Designing a minibinder against a DUF1987 domain-containing protein

The target is a DUF1987 domain-containing protein from Bacteroidota.

Target sequence: MDVLSIKGTSQYPEVLLNKKKGSLEFSGNSLPEDAKGFFEPIIDWINDYIQSPCEQTTISFRMIYYNTPSSKIIFQLLKKFEGIQKNEQSKVLVHWYYADDDIDMREAGGDYSENVKIPFKLIAYKE

Starting binder: SPEEQARAVYERILTQLEEYPGFDPDPALADAVASVRAEAGGDAEILINKMMGHVSRMDDELSRDFLLMLLQSAKRKVDEARAQ

The predicted pose of the binder on its target:
Amino acid sequence: MDVLSIKGTSQYPEVLLNKKKGSLEFSGNSLPEDAKGFFEPIIDWINDYIQSPCEQTTISFRMIYYNTPSSKIIFQLLKKFEGIQKNEQSKVLVHWYYADDDIDMREAGGDYSENVKIPFKLIAYKE
Amino acid sequence: SPEEQARAVYERILTQLEEYPGFDPDPALADAVASVRAEAGGDAEILINKMMGHVSRMDDELSRDFLLMLLQSAKRKVDEARAQ
């Protein structure tokens, strides 16, 4: 599957994954009742992508809120991309967007950045 | 307060350990978690440091590294608040 697209809701993130562009985009809210079940097709797509990744991979997060199970899955997927960055299979960059008044979201991006070896750009936006 | 924030992070971690679907807890870890709740007496730094010790010995690397990230964030917040 070259493109995976999931429409966002008040409880589920918008997801746009594009194999040919090497682009993964996540936005909105993540409060799934079954986080493992919701993210399973996303993880499957990523597992396929990392077999033959683009020379450059961009992962964008524009999250408003996410629960702890979602936070762990974000860490899991970042560790997979850390692997292909380390093996020089792809140049991976994370764009972490946060509302300029959302200190918690800014700090969350910083925490991920310090705990995975992938370059992050922390990008403030005005709501 | 920094103690309340650190306790909230600690409770999130306990929830992950107790409710994680693939989690097969070592009985000693389950006892240690219960003991940490009882022994800390509300002191956030003691809670965080004891929990770091237990989490560091987990075999599951992904869960261990994720939980250590949460604990390190909580410790930073406590340290910053106490430096005020």
């Amino acid at each position: 599957m070259d493109v995976l697209s999931i429409k966002g809701t008040s409880q589920y993130p918008e997801v746009l994954l594009n194999k040919k562009k090497g682009s993964l985009e996540f936005s909105g809210n993540s409060l799934p009742e079954d986080a493992k079940g919701f993210f399973e097709p996303i993880i499957d797509w990523i597992n396929d992508y990392i077999q033959s990744p683009c020379e450059q991979t961009t992962i964008s997060f524009r999250m408003i809120y996410y629960n702890t199970p979602s936070s762990k899955i974000i860490f899991q997927l970042l560790k997979k991309f850390e692997g292909i960055q380390k093996n020089e299979q792809s140049k991976v960059l994370v764009h972490w967007y946060y509302a300029d008044d959302d200190i918690d979201m800014r700090e969350a991006g910083g925490d991920y950045s310090e705990n995975v070896k992938i370059p992050f750009k922390l990008i403030a936006y005005k709501e | 307060s920094p103690e309340e924030q650190a306790r909230a992070v600690y409770e999130r971690i306990l929830t992950q350990l107790e409710e994680y679907p693939g989690f097969d807890p070592d009985p000693a870890l389950a006892d240690a978690v219960a003991s940490v709740r009882a022994e800390a007496g509300g002191d956030a730094e003691i809670l965080i440091n004891k929990m770091m010790g237990h989490v560091s010995r987990m075999d599951d690397e992904l869960s261990r590294d994720f939980l250590l990230m949460l604990l390190q964030s909580a410790k930073r917040k406590v340290d910053e608040a106490r430096a005020q």

All structures and binding changes here are predictions from a computational model, and none has been measured.

Problem. Is the binder going to hold the target less well after a swap of arginine 76 to leucine, in its fourth helix?

Solution. No, it is predicted to bind far better. Arg76 forms a salt bridge with target Asp111, whereas leucine has no lasting contact. The gain may arise elsewhere: binder Arg12 now pairs with target Asp104, Glu19 hydrogen-bonds to the backbone of target Thr68, and Pro21 rests on target Pro69, although Gln16 stops packing against Thr68. This variant becomes the parent sequence, the best so far and the basis for further swaps.

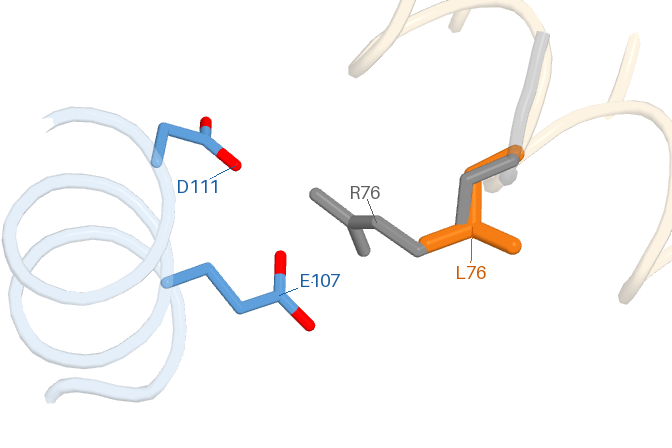
Arginine 76 to leucine, with the old side chain in gray, the new one in orange, and target Glu107 and Asp111 in blue. These views use one predicted model apiece and draw its polar contacts as dashes; some don't hold up in repeat predictions, and the text doesn't count them.

Problem. Is this binder improved by alanine 38 to glutamate, in helix 2?

Solution. It appears not; predicted binding worsens greatly. Neither side chain keeps contact with the target, yet binder Arg12 and Glu19 lose their bonds to target Asp104 and Thr68. The contacts do not reveal why.

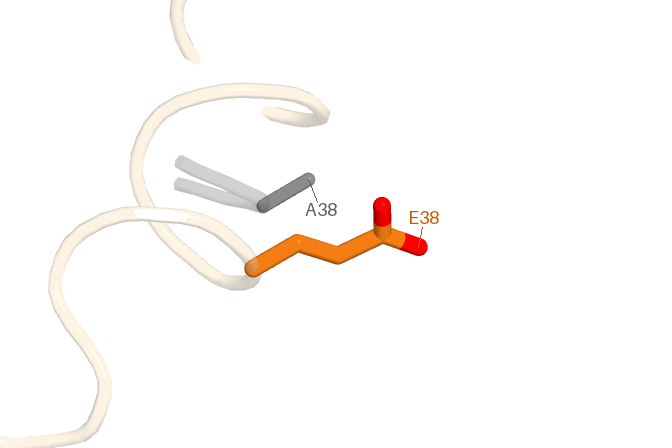
Alanine 38 to glutamate, with the old binder overlaid on the new pose and no target residue near enough to draw.

Problem. If helix 4 carried aspartate 65 to glutamate and methionine 69 to serine, would the binder lose grip?

Solution. Yes, its modelled grip would loosen sharply. Glu65 stays against target Phe75 and adds a salt bridge to target Lys79. Met69 lies across target Phe75, Asp111, Tyr112 and Asn115, but serine reaches only Asn115, and the binder shifts. Uncovering the aromatic rings plausibly costs more than new charge pairing returns, though the swaps are not tested separately.

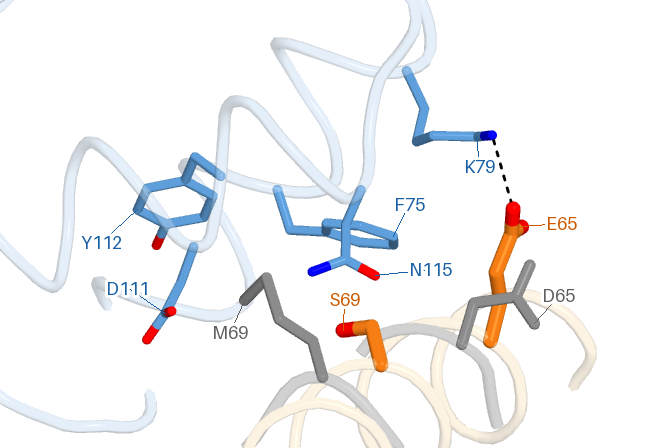
Aspartate 65 to glutamate and methionine 69 to serine, with target Phe75, Lys79, Asp111, Tyr112 and Asn115.

Problem. Is the variant with tyrosine 20 to phenylalanine, in helix 1, going to bind worse?

Solution. No, about equally in the prediction. Removing the hydroxyl removes a hydrogen bond to target Lys72, while the ring still lies against that lysine. This suggests that the ring does the useful work. The parent sequence keeps tyrosine at this step.

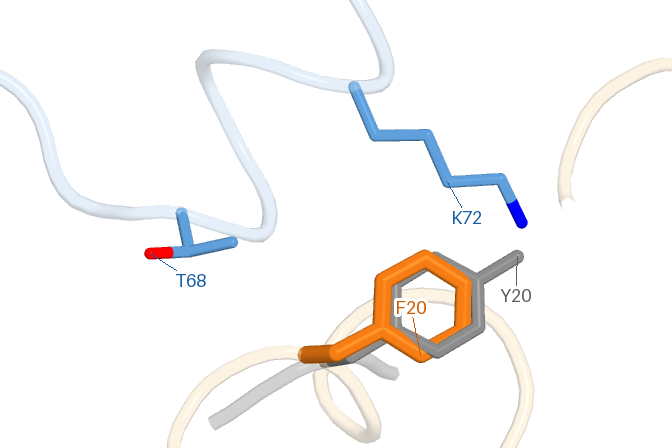
Tyrosine 20 to phenylalanine, beside target Thr68 and Lys72.

Problem. Does serine 63 to valine, in helix 4, improve the binder?

Solution. It appears not; computed binding is much weaker. Serine hydrogen-bonds to target Lys72, which valine only grazes. The binder shifts, and its Arg12 and Glu19 release target Asp104 and Thr68. A branched, wholly nonpolar side chain may sit poorly beside the lysine's charged tip.

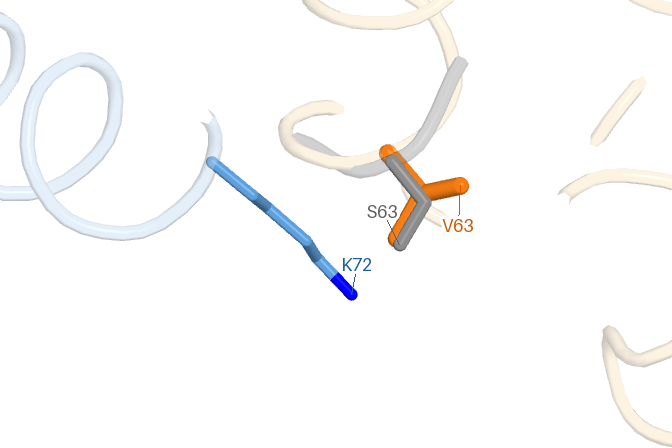
Serine 63 to valine, beside target Lys72.

Problem. If isoleucine 46 to tyrosine were made in helix 3, would the binder lose grip?

Solution. Yes, its grip is expected to loosen greatly. Neither residue has a steady partner on the target, but the binder moves and again loses its bonds to target Asp104 and Thr68. The larger ring may disturb how the binder's own helices fit together.

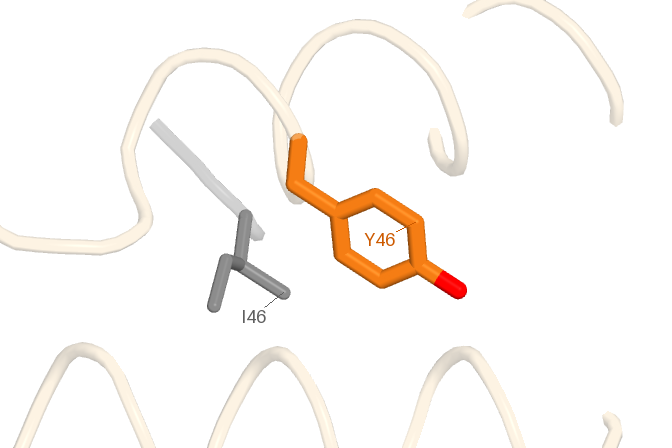
Isoleucine 46 to tyrosine, with no target residue close enough to show.

Problem. Is a binder with tyrosine 20 to histidine and, in helix 4, lysine 77 to arginine going to bind worse?

Solution. Yes, far worse by prediction. Arg77 keeps the salt bridge to target Glu107 and adds one to target Asp111. His20, however, loses tyrosine's hold on target Lys72, and the bonds from binder Arg12 and Glu19 disappear. Since phenylalanine is tolerated at position 20, lost ring packing is a reasonable suspect, but Arg77 may share the blame.

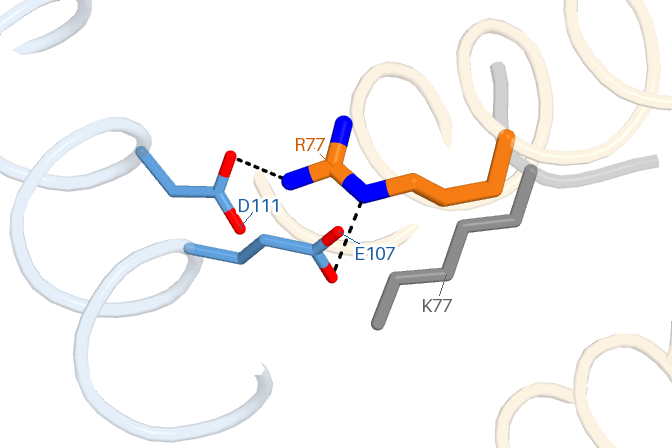
Lysine 77 to arginine, with target Glu107 and Asp111.

Problem. Is the binder improved by leucine 62 to asparagine and glutamine 72 to leucine, both in helix 4?

Solution. It appears not; predicted binding falls steeply. In the parent sequence, Leu62 nestles against target Phe75, Gln76 and Lys79, while binder Gln72 just brushes target Asn115. The variant cannot be placed reliably on the target, so its contacts are unknown. Making a well-packed leucine polar could be the cause, though neither swap is isolated.

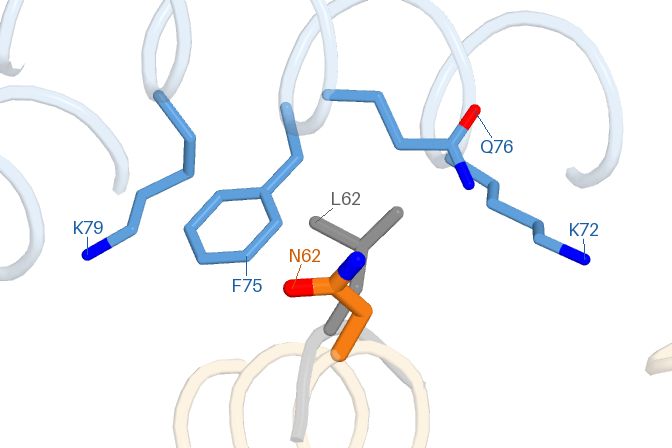
Leucine 62 to asparagine, with target Lys72, Phe75, Gln76 and Lys79.

Problem. Would arginine 12 to methionine, in helix 1, together with serine 63 to threonine cost the binder grip?

Solution. Yes, its modelled grip would be much looser. Met12 touches target Thr68 but has no charge to replace arginine's salt bridge with target Asp104. Thr63 keeps the hydrogen bond to target Lys72, yet the binder shifts, and its Glu19 and Tyr20 lose their hydrogen bonds to the target. Either swap, or the pair, could be responsible.

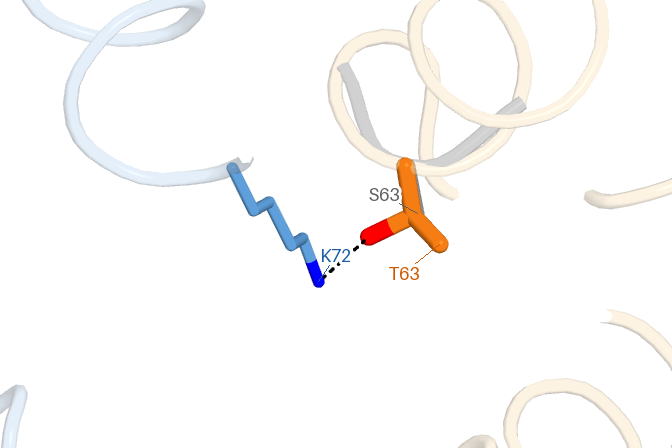
Serine 63 to threonine, beside target Lys72.

Problem. Is the variant with phenylalanine 66 to methionine, in helix 4, going to bind worse?

Solution. Yes, it is computed to bind far worse. Phe66 spans target Thr68, Ser71, Lys72 and Phe75, while methionine no longer reaches Thr68. Binder Glu19, Tyr20 and Pro21 also lose contacts, though Asp24 gains a salt bridge to target Lys36. A broad, rigid ring probably fills this site better than a flexible chain.

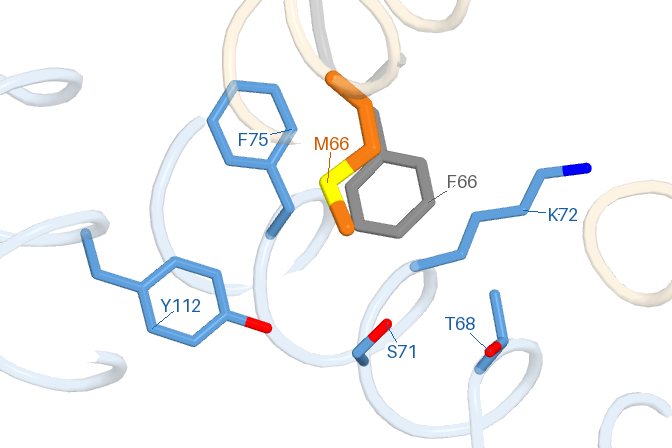
Phenylalanine 66 to methionine, among target Thr68, Ser71, Lys72, Phe75 and Tyr112.

Problem. Is the binder improved by tyrosine 20 to phenylalanine combined with leucine 47 to phenylalanine, in helix 3?

Solution. It appears so; predicted binding strengthens, and both swaps enter the parent sequence. Phe20 rests on target Lys72 without the hydrogen bond, and position 47 has no stable target contact before or after. Binder Phe23 now meets target Glu33 and Asp34, while Pro21 leaves target Pro69. Because Phe20 alone changes little, Phe47 seems to make the difference, perhaps by adjusting the binder's internal packing.

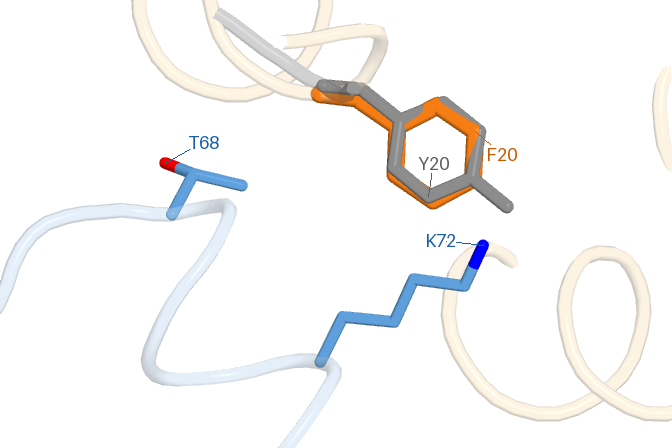
Tyrosine 20 to phenylalanine, with target Thr68 and Lys72.

Problem. If glutamine 16 to asparagine, in helix 1, and lysine 77 to methionine were made, would the binder lose grip?

Solution. Yes, its predicted grip would loosen. Asn16 hydrogen-bonds to target Thr68, which glutamine only skims, and binder Phe23 moves onto target Pro69 and Lys72. Uncharged Met77 gives up the salt bridge to target Glu107 and hardly reaches it. That loss may outweigh the gains, although this step cannot separate the swaps.

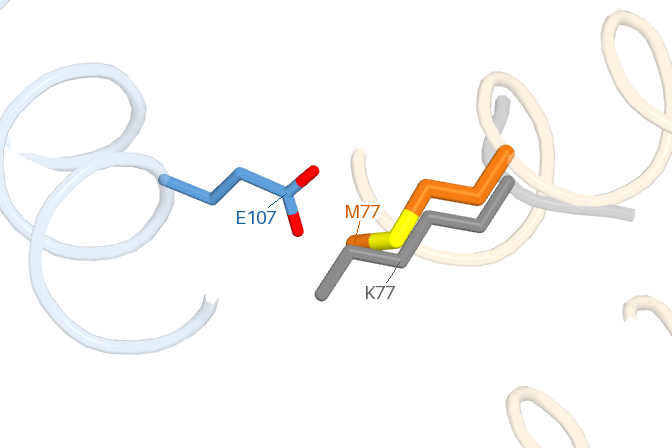
Lysine 77 to methionine, beside target Glu107.

Problem. Is a binder with proline 21 to leucine, in helix 1, and leucine 76 to arginine going to bind worse?

Solution. No, it is predicted to bind better, and it becomes the parent sequence. Arg76 restores the salt bridge to target Asp111 that leucine cannot make. Neither residue at position 21 holds the target here, but nearby binder Phe23 moves from target Glu33 and Asp34 to Ala35 and Lys36, with a backbone hydrogen bond to the latter. Removing a rigid proline may permit this. Since losing Arg76 helps in the first step, its value may depend on the surrounding sequence, or Leu21 may supply the gain.

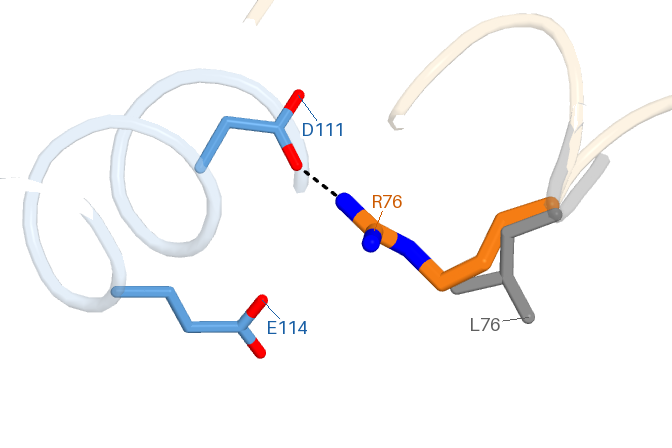
Leucine 76 to arginine, with target Asp111 and Glu114.

Problem. Is this binder improved by valine 9 to isoleucine, in helix 1, and serine 63 to threonine?

Solution. It appears not; computed binding is about the same, and neither swap is kept. Position 9 has no lasting target contact either way. Thr63 loses serine's hydrogen bond to target Lys72, and binder Asp24 loses its salt bridge to that lysine. Those bonds seem dispensable here, so a missing hydrogen bond may not fully explain the earlier result with Val63.

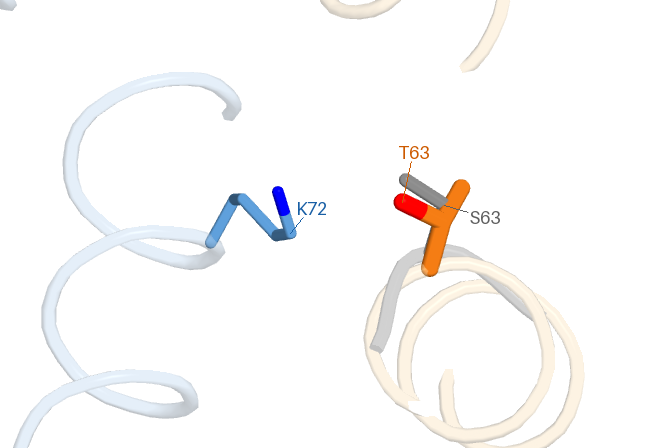
Serine 63 to threonine, next to target Lys72.

Problem. If the arginine 12 to asparagine variant were made, would it lose grip on the target?

Solution. No, its modelled grip stays much the same, and the parent sequence is unchanged. Binder Arg12 no longer pairs steadily with target Asp104 in this background, and asparagine finds no partner either, so there is presumably little to lose.

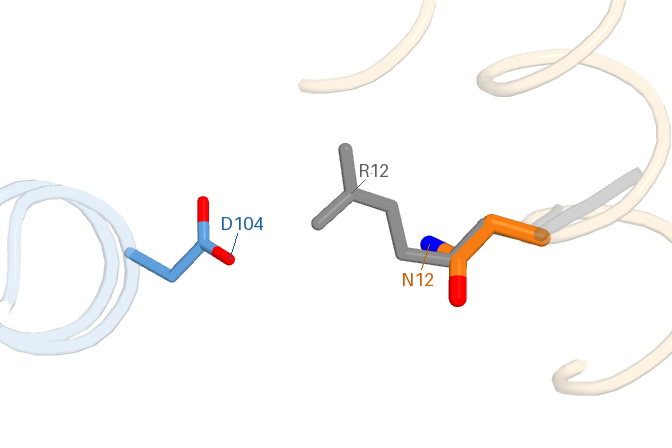
Arginine 12 to asparagine, with target Asp104.

Problem. Is a binder with phenylalanine 20 to tyrosine and phenylalanine 66 to aspartate going to bind worse?

Solution. Yes, far worse in the prediction. Tyr20 regains its hydrogen bond to target Lys72 and also touches target Thr68. Asp66 still meets target Lys72 and Phe75 but loses Thr68 and Ser71. The swaps come together, but the earlier single swaps point to position 66, where a small, charged group probably cannot replace the ring.

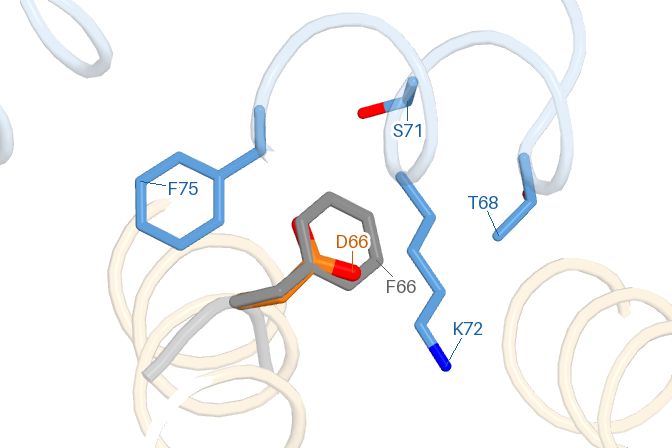
Phenylalanine 66 to aspartate, among target Thr68, Ser71, Lys72 and Phe75.

The best design overall carries tyrosine 20 to phenylalanine, proline 21 to leucine and leucine 47 to phenylalanine, with Arg76 restored. It is predicted to bind far better than the starting binder, and its interface is modelled with confidence.

Final binder: SPEEQARAVYERILTQLEEFLGFDPDPALADAVASVRAEAGGDAEIFINKMMGHVSRMDDELSRDFLLMLLQSAKRKVDEARAQ

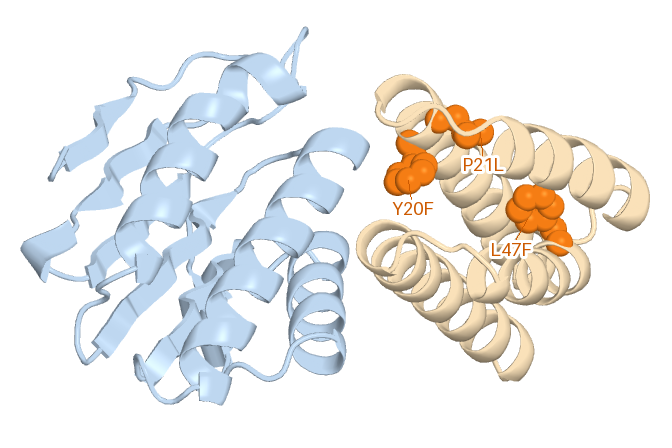
The final complex, with the target in pale blue, the binder in pale orange and the side chains that differ from the start as orange spheres.

For this target, the predictions favor large nonpolar side chains on binder helix 4, with Leu62, Phe66 and Met69 gathered around target Phe75. The evidence is clearest for the ring at 66, since the other two change only alongside another swap. Farther along, the favored design meets acidic residues with polar and positive ones: binder Ser73 and Arg76 bond to target Asp111, and Lys77 to target Glu107, though Arg76 is not consistently helpful.

On helix 1, the predictions favor Glu19 hydrogen-bonding to target Thr68, a phenylalanine or tyrosine at 20 against target Lys72, and Phe23 settled among target Ala35, Lys36, Pro69, Lys72 and Ile73. Serine is the safest choice at binder position 63, where threonine gives mixed results and valine fares badly.

The predictions argue against making the nonpolar patch smaller or more polar, even alongside a swap that adds a salt bridge or hydrogen bond. Binder positions without target contacts also need care: Glu38 and Tyr46 sharply weaken computed binding, while Leu21 and Phe47 accompany its improvement.